Client: A loop lysine stands out on my target, a DUF721 domain-containing protein, because my minibinder surrounds it with acidic, polar and nonpolar side chains.

The target is: MMFSMKDLLPDSLRRAHITEQVAIVRALEGANRAIAQALPAGHGGDARAVSLREGTITVACLNSPAMHVISRKEIELVTAALREAPKADIRHVRVRLVQRLGGGDDVIE

The starting binder is: SEKKRIEKLLKKIAKLRGKQLKKAEKEGDKKGIKNIKKSTINIFRLIAKKYKLPSFESFLKSVKDDAIKGSVEDFKEALAAAIKVAKFELQ

A model of the two together, with the target as the first chain:
């Protein structure tokens, strides 16, 4: 034990946080590939998986047809995300109607 | 047929998750193993709800805790049993 345990803990926690963020990015990439496969040709830009929080992937959709398609594909999205991030907590998909993709832009107060 | 597609889907998921479990086991990642098991049962539950398979869902509930706590091999056996339940229910 040449090192203080404090020195080990900060690095260990930093690496765990980075690993979690990478897993979230990979999960969203997997979900977005499944979205592209689910949407009709030419409409792949109408929805995007934008966040993973508390086991739920949020998919931002520009219109009701995209919401309808994606809401029927929960199994496919969860499976695709877990293929890329096997250990992630991913249980559900939620769809949200937005004015533009990119998250957080559908509410202006 | 639709019932064969559902059976194939369940088997495909079980195979994918089984490979991921073996990798996590070789890494010694006990938390990762638990997470993979939980999310696998959740996928099966989503399928049970989508295709209205209450016997399959009930079986998953009955074995969930033991399957998660057991070995990776016990978990794989629990999934195989669950798939048999779903197969009978689809008939």
């Amino acid at each position: 034990m040449m090192f203080s345990m404090k020195d080990l803990l900060p690095d260990s926690l930093r690496r765990a946080h980075i690993t979690e963020q990478v897993a979230i990015v990979r999960a969203l990439e997997g979900a977005n590939r499944a979205i592209a496969q689910a949407l009709p040709a030419g409409h792949g830009g109408d929805a995007r998986a934008v966040s993973l929080r508390e086991g739920t992937i949020t998919v931002a959709c520009l219109n009701s047809p995209a919401m309808h398609v994606i809401s029927r594909k929960e199994i496919e999205l969860v499976t695709a995300a877990l293929r890329e991030a096997p250990k992630a907590d991913i249980r559900h998909v939620r769809v949200r109607l937005v004015q533009r993709l990119g998250g957080g832009d559908d509410v202006i107060e | 047929s639709e019932k064969k597609r559902i059976e194939k889907l369940l088997k495909k998921i079980a195979k994918l998750r089984g490979k991921q479990l073996k990798k996590a086991e070789k890494e010694g990642d006990k938390k990762g193993i638990k997470n993979i098991k939980k999310s696998t049962i959740n996928i099966f539950r989503l399928i049970a709800k989508k295709y209205k398979l209450p016997s399959f869902e009930s079986f998953l509930k009955s074995v969930k805790d033991d399957a998660i706590k057991g070995s990776v091999e016990d978990f794989k056996e629990a999934l195989a049993a669950a798939i048999k339940v779903a197969k009978f229910e689809l008939q």

Consultant: That is the target's K87, beside a helix presenting I75, L82 and R83. All structures and binding shifts here are computational predictions, unconfirmed by measurement. Changes always name binder residues, and the partners they touch are the target's.

Client: N35 lies against K87 and hydrogen-bonds to its backbone, while I43 touches L82. Is N35K/I43L expected to bind less well than the start?

Consultant: Yes, weaker binding is predicted, with no reliable pose. A lysine beside K87 may be repelled, but the two changes cannot be separated.

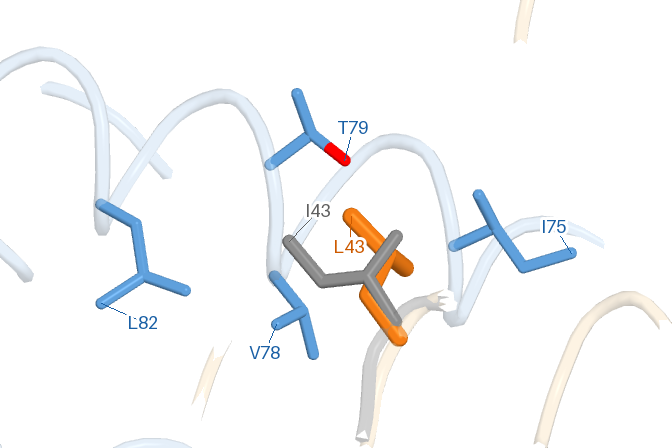
I43L overlaid on the earlier pose near target I75, V78, T79 and L82, with the old side chain gray, the new orange and target residues blue. Dashes in these pictures mark polar contacts in a single prediction; a bond that most other predictions lack is treated as absent in the text.

Client: Q20 bonds to the L82 backbone and touches P86. Changing it along with those same two positions gives Q20S/N35Q/I43F: up, down or flat?

Consultant: Down, in the prediction. The placement is uncertain, though serine may be too short to reach that backbone.

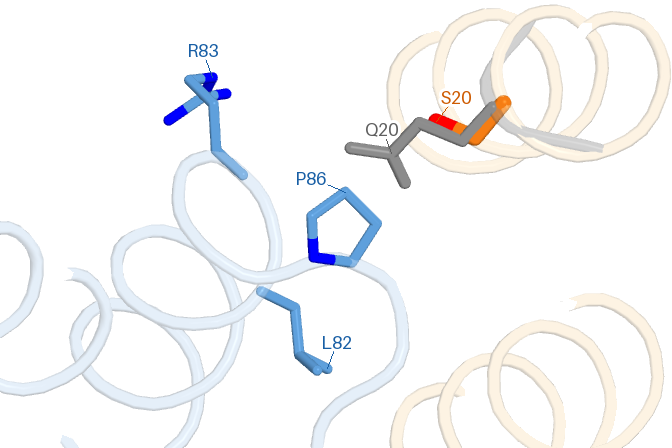
Q20S overlaid on the earlier pose near target L82, R83 and P86.

Client: R45 has no steady partner, while K50 bonds to the R72 backbone and rests on I75. Does R45A/K50D make the binder less effective?

Consultant: Yes, it is predicted to be less effective. No clear pose emerges, but aspartate plausibly lacks both lysine's reach and its hydrogen-bond donor.

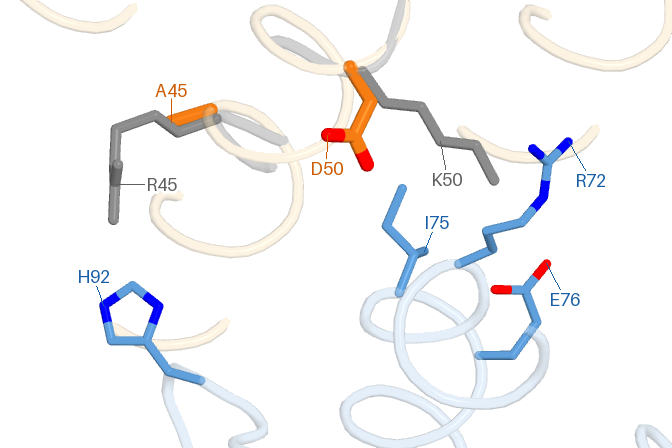
R45A/K50D overlaid on the earlier pose near target R72, I75, E76 and H92.

Client: R17 bonds to the P86 backbone and, like I43, touches L82. L46 meets E74 and I75. Does binding survive R17Q/I43L/L46M intact?

Consultant: No, it is expected to weaken. Without a dependable structure, the contacts cannot say why.

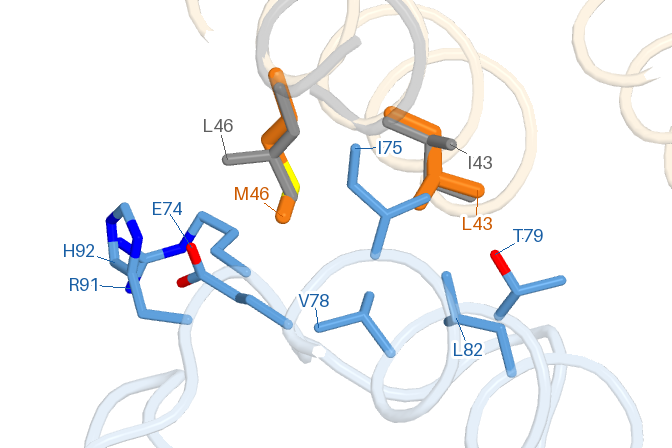
I43L/L46M near target E74, I75, V78, T79 and L82.

Client: L16 leans on R83, while N35 and N42 bond to the backbone at K87 and R91. Is L16D/N35W/N42Y predicted to bind more tightly or more loosely?

Consultant: More loosely, as modelled, and with no settled pose. Bulky rings may fit poorly where small amides approach the target's backbone.

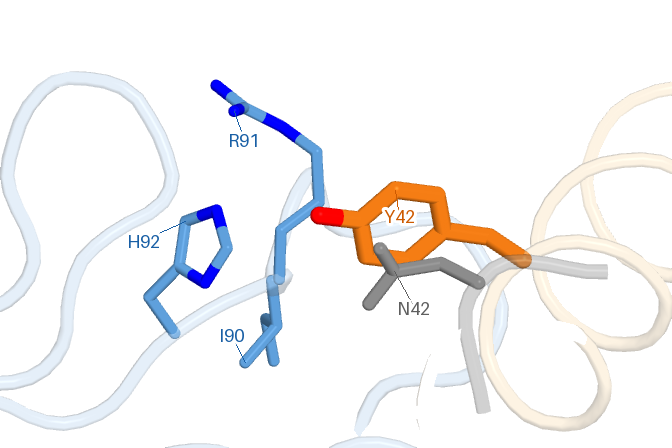
N42Y near target I90, R91 and H92.

Client: How would binding shift with I43L/F59A? I43, in the second helix, touches L82, and F59, in the third, has no lasting target contact.

Consultant: It is predicted to strengthen greatly, so this becomes the best design so far and both changes carry forward. L43 now nestles against I75, V78 and T79, while binder L46 leaves I75. Leucine branches farther from its backbone than isoleucine, which may suit this patch. Yet I43L also appears in two candidates predicted to be weaker, and F59A could contribute indirectly, so the credit stays with the pair.

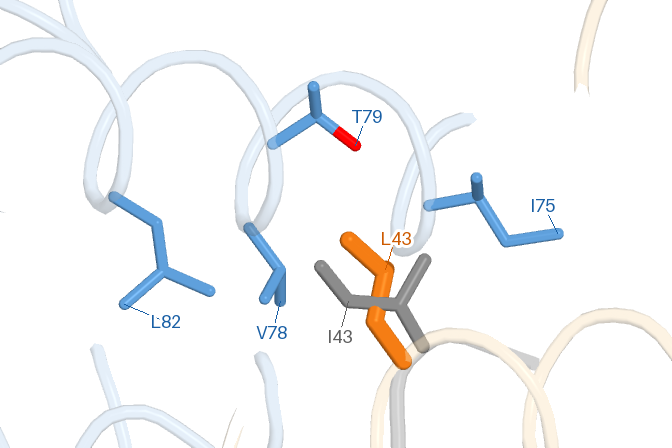
I43L near target I75, V78, T79 and L82.

Client: Q20 now bonds to the backbone at L82 and R83, G32 grazes K87, and N42 holds R91. Would Q20Y/G32A/N42D be expected to bind less well than the best design so far?

Consultant: Yes, far weaker binding is predicted, without a trustworthy pose. One possibility is that aspartate cannot replace asparagine's amide as a donor to the R91 backbone.

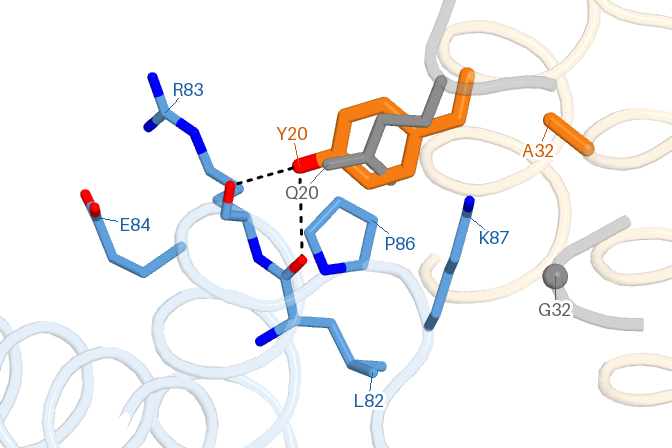
Q20Y/G32A near target L82, R83, P86 and K87.

Client: I36 touches P86 and K87, L43 covers I75, V78 and T79, and L46 meets E74. Up, down or flat for I36T/L43M/L46N?

Consultant: Sharply down, by prediction. The new contacts are unresolved, but making two nonpolar positions polar probably costs hydrophobic packing.

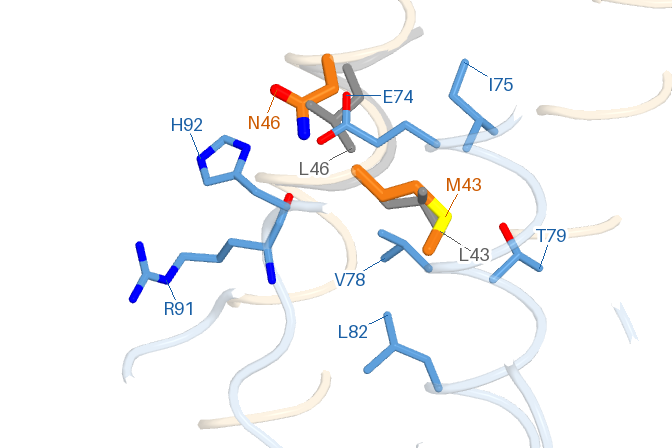
L43M/L46N overlaid on the earlier pose near target E74, I75, V78 and T79.

Client: L16 touches R83, R17 engages L82 and P86, and N42 holds R91. Does L16F/R17W/N42S leave the binder less effective?

Consultant: Yes, far less effective in the model. F16 still meets R83, W17 lies on L82 and P86, and S42 keeps the R91 bond. Binder S39 even gains backbone bonds to A88 and I90. However, the backbone bonds from binder positions 17 and 20 vanish, as does N35's packing against K87, and those losses may outweigh the gains.

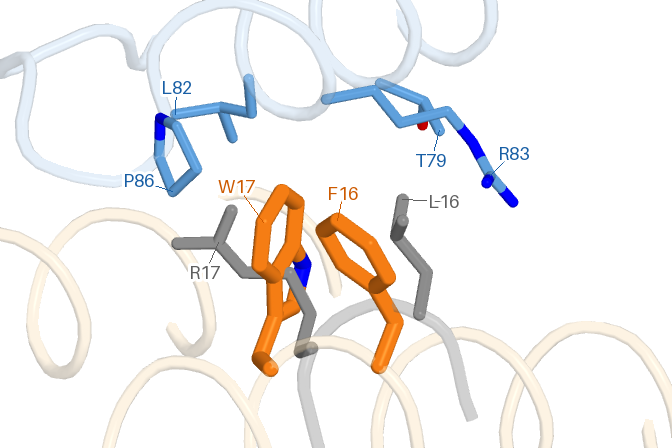
L16F/R17W near target T79, L82, R83 and P86.

Client: S39 sits against L82, and F56 has no regular target partner. Does binding come through S39P/F56A intact?

Consultant: No, predicted binding falls steeply, and no firm pose remains. Proline may distort the second helix, and removing phenylalanine could loosen the binder's fold.

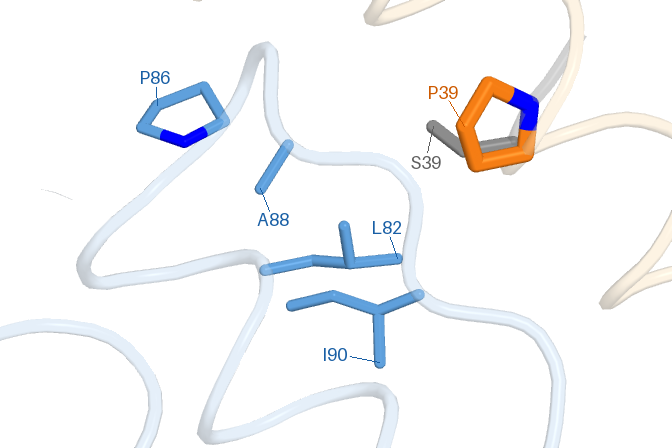
S39P overlaid on the earlier pose near target L82, P86, A88 and I90.

Client: D29, in a loop, forms a salt bridge with K87. I36 touches P86 and K87, and L46 touches E74. Is D29E/I36M/L46F predicted to be tighter or looser?

Consultant: Much looser, as computed, with its placement in doubt. Charge and nonpolar character are preserved, which suggests that length or shape matters somewhere among these positions.

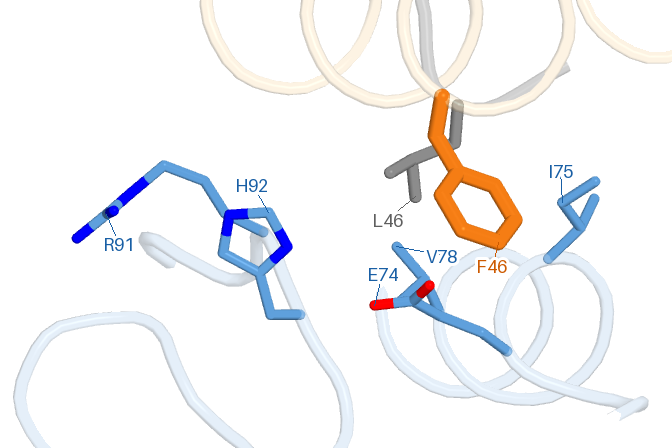
L46F overlaid on the earlier pose near target E74, I75, V78, R91 and H92.

Client: E27 makes the other salt bridge to K87. How would binding shift with E27R/I36V/L46G, which again alters the residues touching P86, K87 and E74?

Consultant: It is expected to weaken greatly. No convincing pose appears, but reversing a charge beside K87 and trimming two packing residues could each hurt.

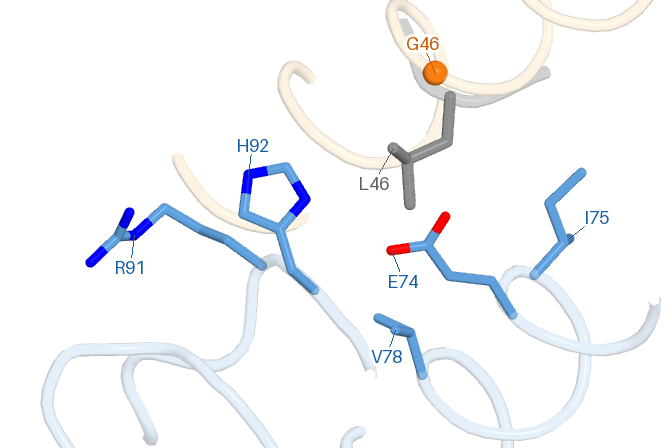
L46G overlaid on the earlier pose near target E74, I75, V78, R91 and H92.

Client: Q20 touches P86 and bonds to the L82 and R83 backbone, while S55, in the third helix, lacks a steady partner. Is Q20F/S55K expected to bind less well than the best design so far?

Consultant: Yes, much weaker binding is predicted. Phenylalanine cannot make glutamine's hydrogen bonds, but with no reliable pose, neither change can be singled out.

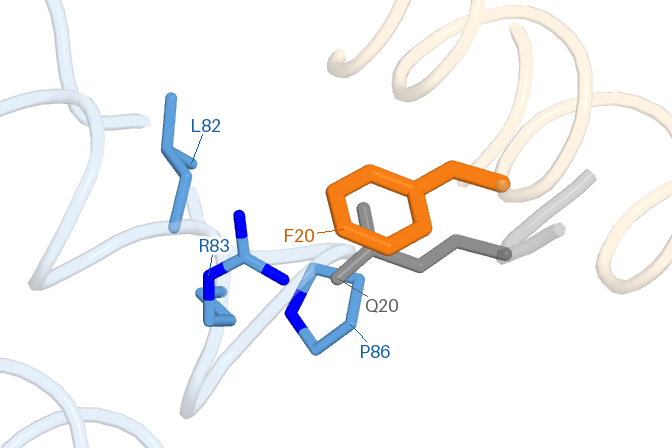
Q20F near target L82, R83 and P86.

Client: L9 brushes I75, L16 rests on R83, and the binder's E73, in its fourth helix, makes no consistent contact. Up, down or flat for L9M/L16E/E73K?

Consultant: About flat in the prediction, so these changes are not kept. E16 forms a salt bridge with R83, M9 still only brushes I75, and K73 finds no partner. Binder Q20 loses its backbone bonds and I36 leaves P86, perhaps cancelling the new attraction.

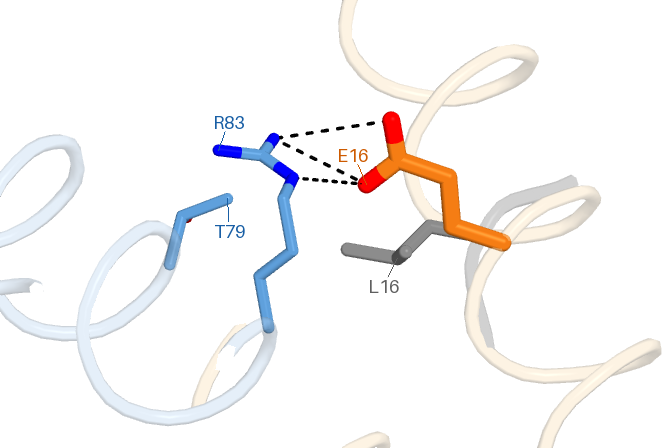
L16E near target T79 and R83.

Client: Q20 engages L82, R83 and P86, and L43 covers I75, V78 and T79. Does Q20Y/L43Q make the binder less effective?

Consultant: Yes, it is predicted to be far less effective. Y20 keeps P86 and the R83 backbone bond, while Q43 hydrogen-bonds to T79 and touches L82. Binder L46 gains V78, but R17 loses its packing with L82, and D29 with K87. A polar amide probably serves this largely nonpolar patch poorly, though tyrosine may share the blame.

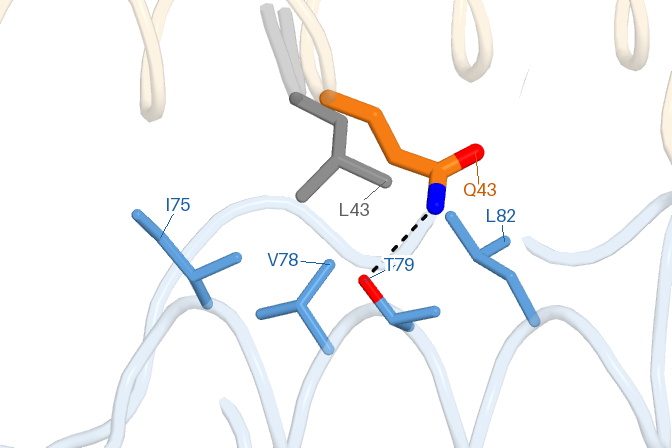
L43Q near target I75, V78, T79 and L82.

Client: L9 and A24 lightly touch I75 and K87 respectively, and N35 bonds to the K87 backbone. Does binding survive L9G/A24G/N35W intact?

Consultant: No, modelled binding weakens severely, leaving no clear pose. Two glycines may destabilize the first helix, and tryptophan may crowd the target's loop.

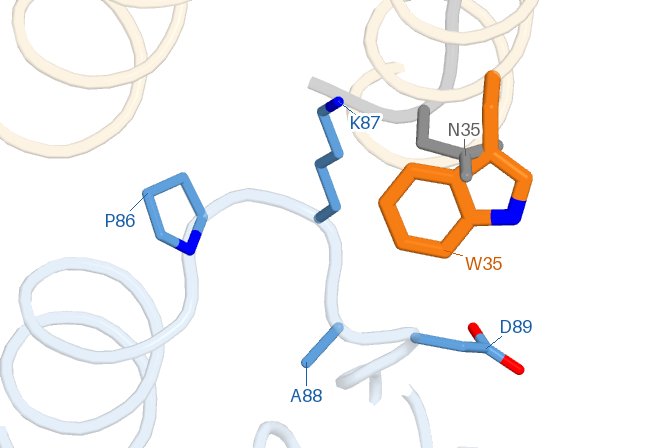
N35W near target P86, K87, A88 and D89.

Client: L16 rests on R83, Q20 touches P86 and bonds to the L82 and R83 backbone, and I41, in the second helix, has no steady partner. Is L16E/Q20F/I41H predicted to bind more tightly or more loosely than the best design so far?

Consultant: More tightly, by prediction, and all three changes are kept. E16 lies along R83 and forms a salt bridge with it, F20 covers R83 and P86, and H41 makes no steady contact. Packing is lost between D29 and K87, I36 and P86, and L43 and I75.

Glutamate may hold the arginine's charged tip while the ring covers its stalk and the proline. Still, L16E appears in a candidate predicted to be flat and Q20F in one predicted to be much weaker, so context seems to matter, and I41H may contribute.

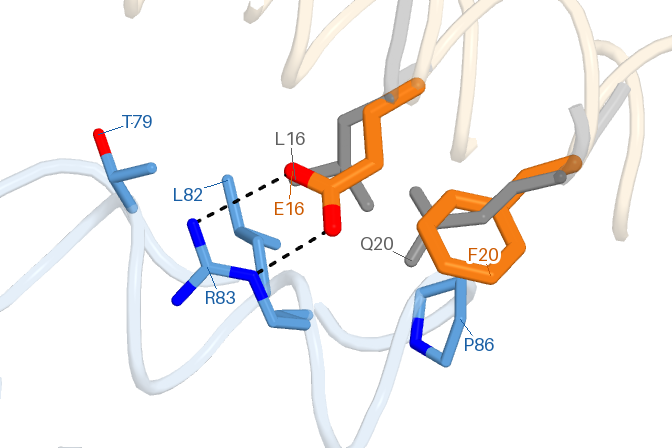
L16E/Q20F near target T79, L82, R83 and P86.

Client: Which design is best overall?

Consultant: That last candidate, carrying L16E/Q20F/I41H/I43L/F59A. It has a confidently modelled interface and is predicted to bind far better than the start.

Its sequence is: SEKKRIEKLLKKIAKERGKFLKKAEKEGDKKGIKNIKKSTHNLFRLIAKKYKLPSFESALKSVKDDAIKGSVEDFKEALAAAIKVAKFELQ

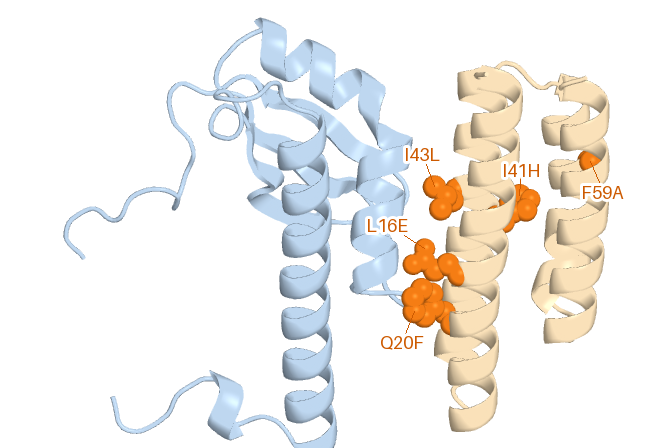
The final complex, with the target pale blue, the binder pale orange and side chains that differ from the start as orange spheres.

Client: What does this target want from a binder?

Consultant: Along the target's helix, the predictions favor leucine at binder position 43 against V78 and T79, with L46 and I47 meeting E74 and I75. At the target's R83 and P86, they favor glutamate at 16 together with phenylalanine at 20. Around its K87, they favor keeping the acidic E27 and D29 and the nonpolar I36. The binder's R17, N35, N42 and K50 supply hydrogen bonds to the target's backbone, and a small S39 fits beside L82.

They disfavor candidates that replace those backbone partners, put positive charge near K87, make 43 or 46 polar, or bring proline or glycine into the contacting helices. Every candidate combines changes, so each preference for a single position remains an inference.